Student: The target is a VOC domain-containing protein from Streptomyces, with this sequence: MPLQMELVAITLDCPDPLALAAFYQQATGFEPHPKSDAEFAGLNREDGLFIGFQRVEDYRAPSWPGQIVLQQLHICFKVVESLDEAEARLLELGAGKPDHQPHGDRARVLTDPAGHPFCIDTR

The starting design is a 64-residue minibinder: SMREYLARTMAELERDADEFSERYGPNSAPARSLVGILATARFSPKMKAVLDIAQDHVERVRAQ

This is the structural model for those sequences.
Amino acid sequence: MPLQMELVAITLDCPDPLALAAFYQQATGFEPHPKSDAEFAGLNREDGLFIGFQRVEDYRAPSWPGQIVLQQLHICFKVVESLDEAEARLLELGAGKPDHQPHGDRARVLTDPAGHPFCIDTR
Amino acid sequence: SMREYLARTMAELERDADEFSERYGPNSAPARSLVGILATARFSPKMKAVLDIAQDHVERVRAQ
Repeated sequence: MPLQMELVAITLDCPDPLALAAFYQQATGFEPHPKSDAEFAGLNREDGLFIGFQRVEDYRAPSWPGQIVLQQLHICFKVVESLDEAEARLLELGAGKPDHQPHGDRARVLTDPAGHPFCIDTR
Repeated sequence: SMREYLARTMAELERDADEFSERYGPNSAPARSLVGILATARFSPKMKAVLDIAQDHVERVRAQ
């Protein structure tokens, strides 16, 4: 019998919580927490999911797809826009685009300003 | 001490989470958000900063 589990929070390490929270806030429209600061920032999705951004000393960005600095996790967002439109907007907001794109035309991998890879997908 | 403050604040917020679950429903956004913030605080080296967020969340919910 499986456990009754719900995902209530995820946390990303970063060098600048306010900057990273601002990137995801502008990309997703999730609600920022007003007491966010230089040590920790947070967003909430409308259903209550909490997304935290935690400052760590001597931060090292993931080297994905390389394995020297492993990614912490790989978030995937469904977007209603076309992939080209969504990518263009995310690049404007400060995302990067790695050369390694393992999903062809189905989905795209980008990096957030802290270097965490994430996907956008229309399906 | 800071350690005692954080422990007392955490305990108070845990009671607030129980209250929000009871008042708004365990699956409501206000209740789930507080649970998630406190889950984050328990294990964060930035616990004070996370608890400040939690306290503000409680204040804002109660002001509505």

Where do they meet?

Tutor: The site spans target strands carrying F40, N44, F50 and Q54, and nearby loops carrying E6, V8, H33, P34, K35, D37 and E39. The binder covers it with its second and third helices and the loop between them. All the structures and binding changes here come from computation rather than laboratory measurement.

Student: What does K46→S do in the binder's loop?

Tutor: It is predicted to be advantageous. Lysine packs on the target's E39, F40 and R55, forming a salt bridge with E39 but sitting close to the like charge of R55. Serine hydrogen-bonds to E39 and Q54, probably keeping a polar anchor without the repulsion. It is carried forward.

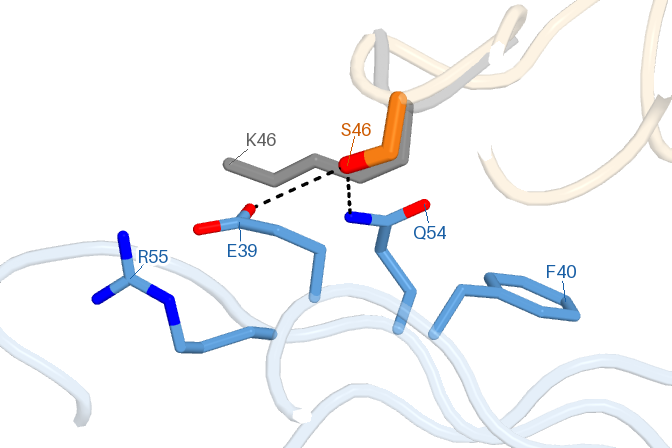
K46→S near target E39, F40, Q54 and R55, with the old side chain gray, the new one orange and target residues blue. Each close-up shows one of several predicted models, with close polar atoms joined by dashes; the text follows the consensus of the predictions, so the two can differ.

Student: And I53→T, in the third helix?

Tutor: That is predicted to be severely damaging. Isoleucine rests against the target's H33, K35, S36 and F40, while the threonine design has no reliable placement. A smaller, more polar side chain presumably fills that space poorly.

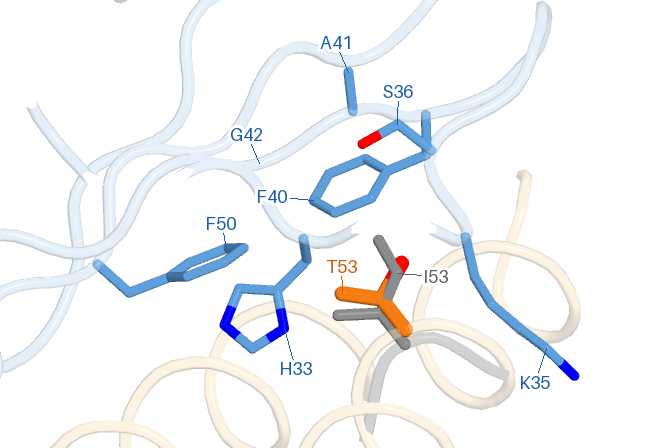
I53→T among target H33, K35, S36 and F40.

Student: How about S33→R + I53→V?

Tutor: We expect a much weaker binder, and its position on the target is uncertain. The binder's S33, in the second helix, originally hydrogen-bonds to target N44. Arginine might crowd that spot, or valine might underfill the isoleucine's space; the pair cannot tell us which.

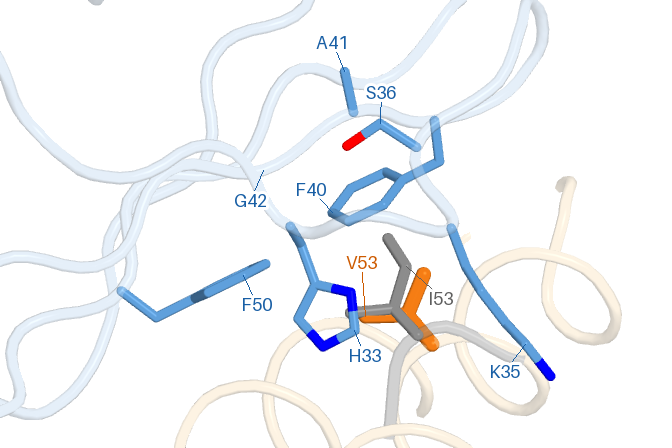
I53→V beside target H33, K35, S36 and F40.

Student: What happens with T40→L in the second helix?

Tutor: It is predicted to be highly damaging, leaving no dependable bound structure. The binder's threonine packs against the target's F40 and F50. Leucine generally suits aromatic neighbors, so the trouble may be its greater size or different branching.

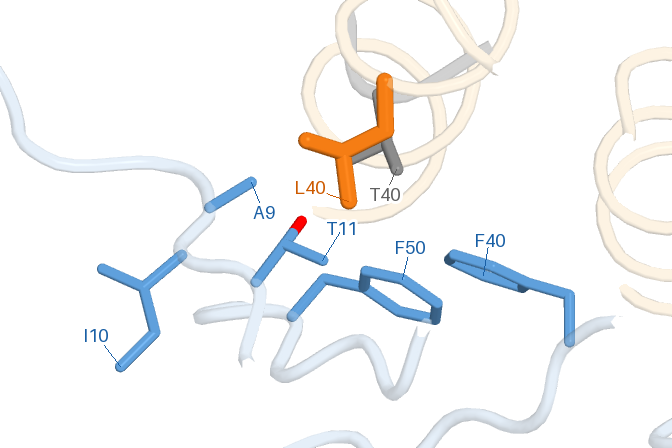
T40→L next to target F40 and F50.

Student: What about P45→R, back in the loop?

Tutor: This design is expected to be a weaker binder. Proline packs on target Q54, and arginine trades that for a salt bridge with target D13. The charge pair apparently cannot replace the packing, or perhaps the stiffness proline gives a loop.

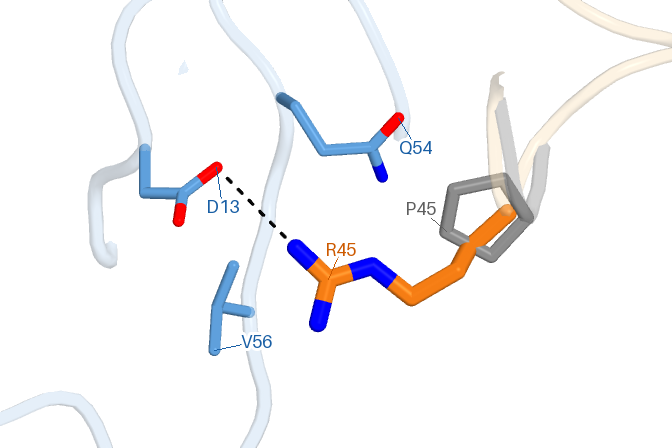
P45→R near target D13 and Q54.

Student: And V35→Y + I37→V, both in the second helix?

Tutor: Together they are predicted to be very damaging. The binder's V35 lies against target V8 and its I37 against target F50, but afterward the complex is too uncertain to read. One side chain grows and the other shrinks, and either could spoil the fit.

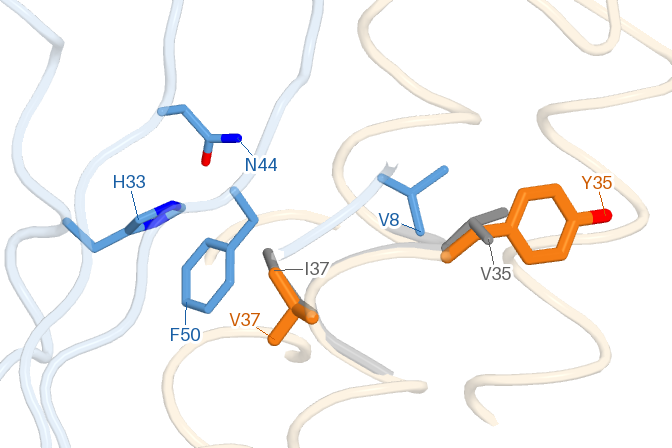
V35→Y + I37→V near target V8 and F50.

Student: How does R32→L + D56→N fare?

Tutor: Expect a weaker binder. In the second helix, R32 forms salt bridges with target E6 and D47 and hydrogen-bonds to the D47 backbone; leucine only grazes the area. In the third, asparagine packs on target K35 as aspartate does. The binder's R60 gains a salt bridge with target E31, but losing R32's polar contacts plausibly costs more, though neither substitution is isolated.

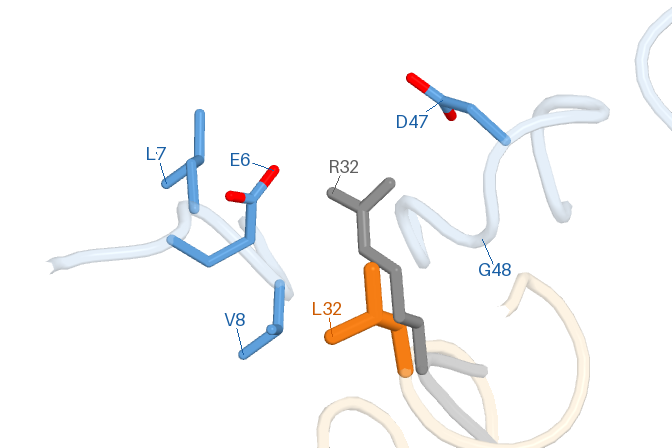
R32→L beside target E6, V8, D47 and G48.

Student: What about D56→P?

Tutor: The prediction is that it is severely damaging. Aspartate leans on target K35, whereas the proline design finds no convincing position. Proline lacks the backbone hydrogen that helical bonding needs, so it may distort the third helix.

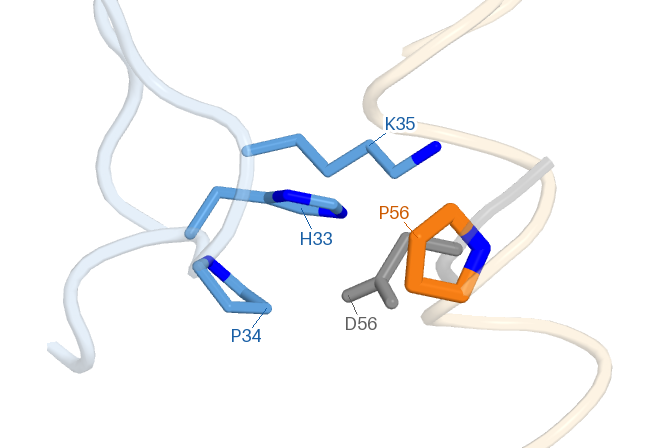
D56→P near target H33, P34 and K35.

Student: And P45→E + D56→S?

Tutor: This pair is predicted to be damaging. Glutamate hardly reaches target Q54, while serine keeps the packing on target K35. The binder's R32 loses its salt bridge with target D47, and its R60 leaves target P34 and pairs with E31. Both replacements of P45 reduce contact with Q54, which suggests a cause, but D56→S could contribute.

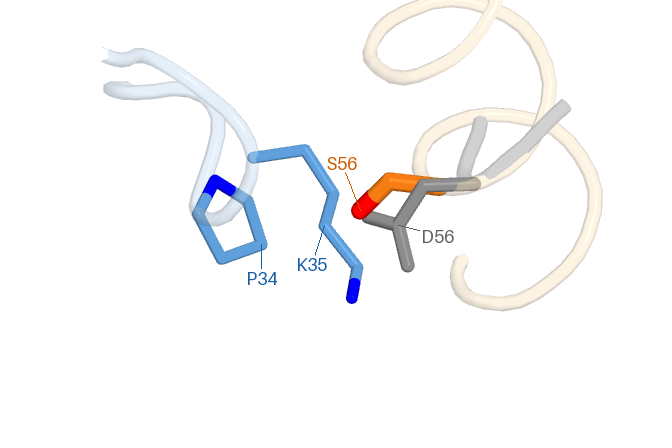
D56→S beside target P34 and K35.

Student: What does I53→G give?

Tutor: A far weaker binder is expected, with no trustworthy placement. Glycine has no side chain to meet the target's H33, K35, S36 and F40, and it may also loosen the helix.

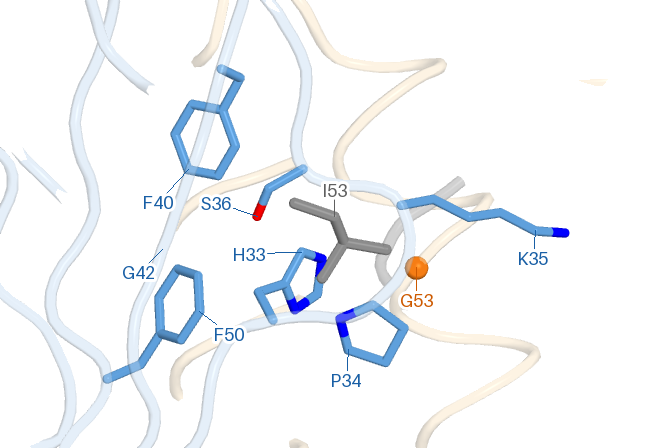
I53→G among target H33, K35, S36 and F40.

Student: How about I37→V + V50→E?

Tutor: The combination is predicted to be strongly damaging, and the binding arrangement becomes unclear. The binder's I37 normally meets target F50, and its V50, in the third helix, meets target F40. Burying glutamate against an aromatic ring could be costly, but shortening I37 could also be responsible.

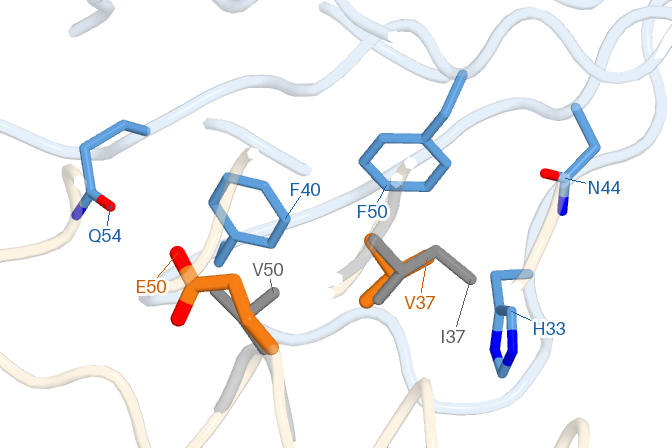
I37→V + V50→E near target F40 and F50.

Student: And A49→L + I53→F, in the third helix?

Tutor: That should be a much weaker binder, according to the prediction. A49 only brushes the target's D37, E39 and F40, while I53 is already well surrounded. No reliable complex emerges, so crowding by either larger side chain is only a guess.

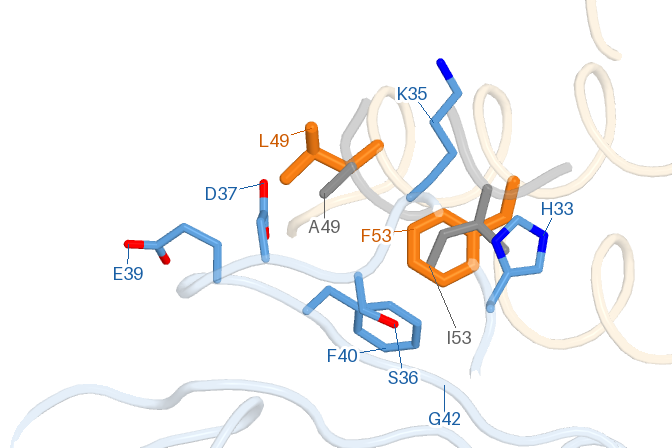
A49→L + I53→F near target H33, K35, D37, E39 and F40.

Student: What does I37→V do alone?

Tutor: It is predicted to be severely damaging, again without a credible placement. Valine is just one carbon shorter, so packing on target F50 seems to need isoleucine's reach. This substitution could account for both earlier pairs containing it, leaving V35→Y and V50→E unjudged.

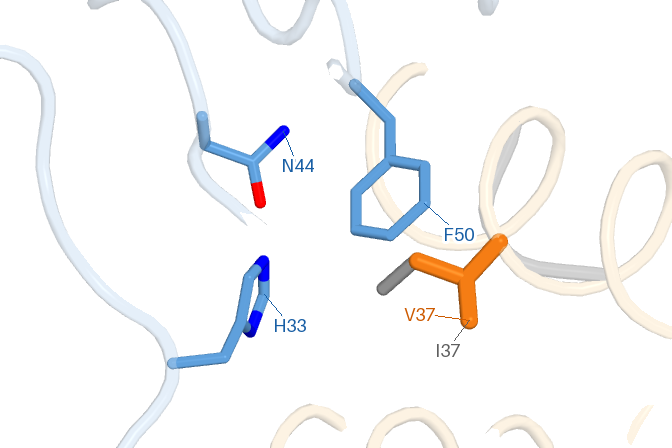
I37→V near target H33, N44 and F50.

Student: What about S44→N in the loop?

Tutor: A far weaker binder is expected. The binder's serine hydrogen-bonds to target Q54, and with asparagine the complex is unresolved. Asparagine can form hydrogen bonds too, but its longer side chain may not suit the geometry.

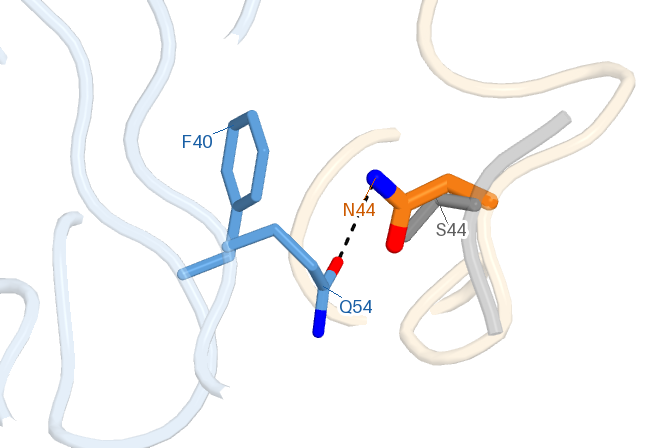
S44→N beside target F40 and Q54.

Student: And H57→Y, in the third helix?

Tutor: This substitution is predicted to be advantageous. Histidine has no consistent target contact, whereas tyrosine packs on target H33, probably because its larger ring reaches farther. The binder also gains hydrogen bonds from R60 to target H33 and from its own S33 to the backbone of target G48. With K46→S retained, this becomes the best design so far.

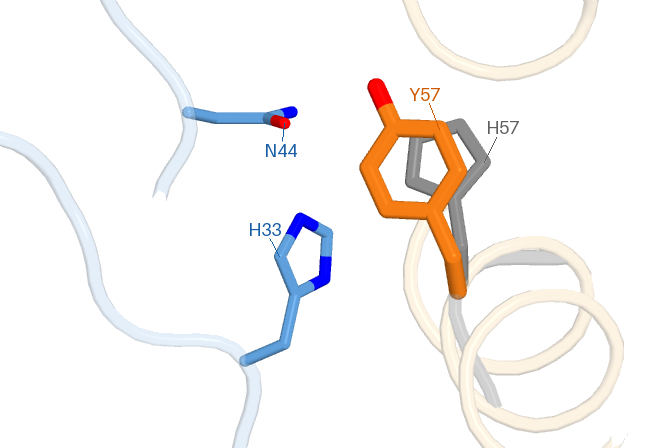
H57→Y near target H33 and N44.

Student: What comes of F43→H + D52→K?

Tutor: The result is expected to be a stronger binder, and both are kept. At position 43, in the second helix, neither side chain steadily touches the target. In the third helix, D52 scarcely meets target K35, while lysine packs on it and forms a salt bridge with target D37. That makes the charge reversal the likelier cause, although it is not isolated.

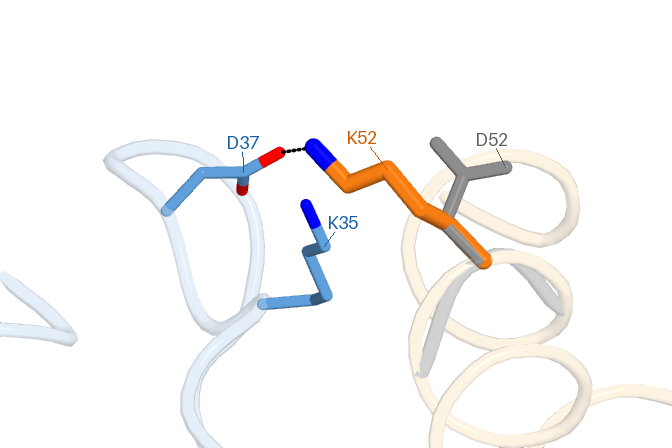
D52→K beside target K35 and D37.

Student: How about R60→G, near the end of that helix?

Tutor: Compared with the best design so far, it is predicted to be damaging. Arginine hydrogen-bonds to target H33 and packs on P34. Glycine keeps neither contact, which probably loosens the hold on that target loop.

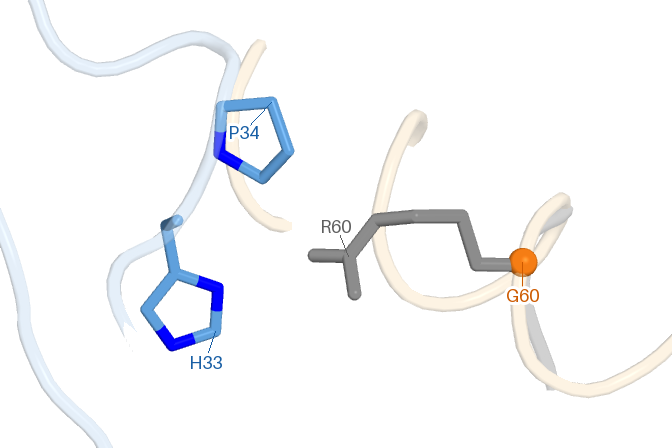
R60→G near target H33 and P34.

Student: And R32→Y + S33→K?

Tutor: We expect a weaker binder. Tyrosine packs on and hydrogen-bonds to target E6, but loses arginine's salt bridge there and its bond to the target's D47 backbone. Lysine packs on target N44 and G48 without serine's hydrogen bonds to them. Both lysine and the binder's R60 gain salt bridges with target E31, apparently too little compensation. Either substitution could be responsible.

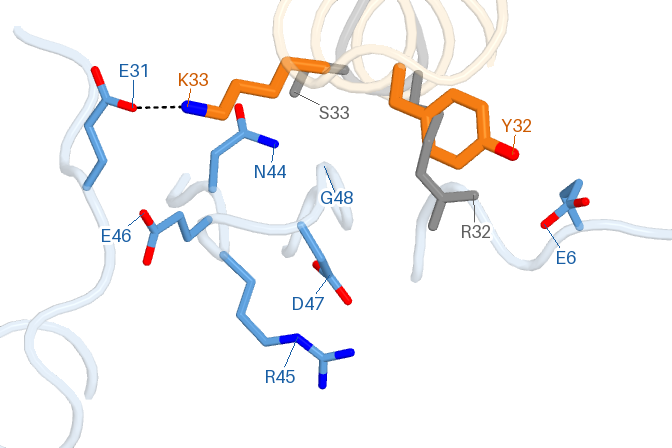
R32→Y + S33→K near target E6, E31, N44, D47 and G48.

Student: What about S33→N?

Tutor: It is predicted to be damaging. Asparagine still hydrogen-bonds to target N44 and also packs on it, but loses serine's packing and backbone bond at target G48. The binder's R32 picks up contacts with target G48 and the L7 backbone. Even so, the smaller serine seems to fit better.

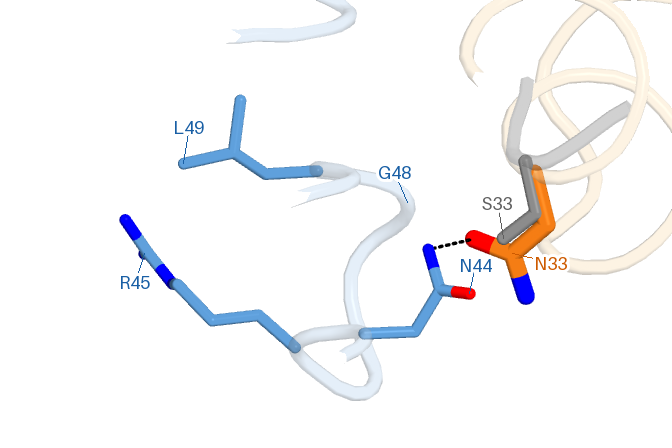
S33→N beside target N44 and G48.

Student: Which design is best overall?

Tutor: The one carrying F43→H + K46→S + D52→K + H57→Y. It is expected to be a much stronger binder than the starting design, and its interface is predicted with confidence. Its sequence is: SMREYLARTMAELERDADEFSERYGPNSAPARSLVGILATARHSPSMKAVLKIAQDYVERVRAQ

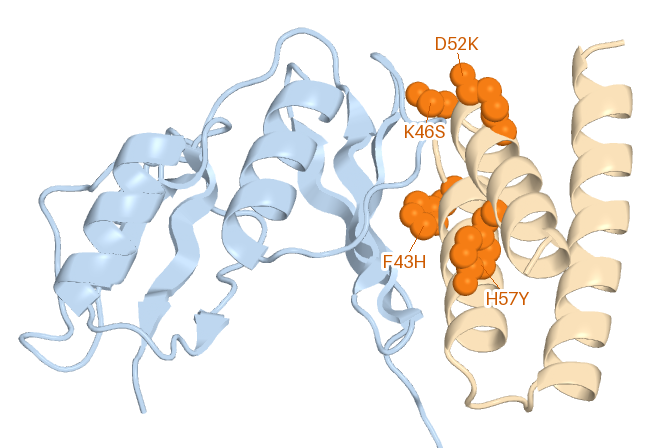
The whole final complex, with the target pale blue, the binder pale orange and side chains that differ from the start as orange spheres.

Student: So what does this target want from a binder?

Tutor: The predictions favor a closely fitted core, with the binder's I37, T40, V50 and I53 covering the target's F40 and F50. Keep isoleucine at 37 and 53 and a compact side chain at 40. In the binder's loop, they favor serines at 44 and 46 for hydrogen bonds to target Q54 and E39, with proline between them.

Around that core, the favored binder residues are R32 for target E6 and the D47 backbone, a small S33 for target N44 and G48, and aromatic Y57 and long, polar R60 for target H33 and P34. Lysine at 52 probably helps by pairing with target D37.

The predictions argue against resizing the core side chains, putting proline in the third helix, placing positive charge beside target R55, and giving up close packing or hydrogen bonds merely to gain a salt bridge.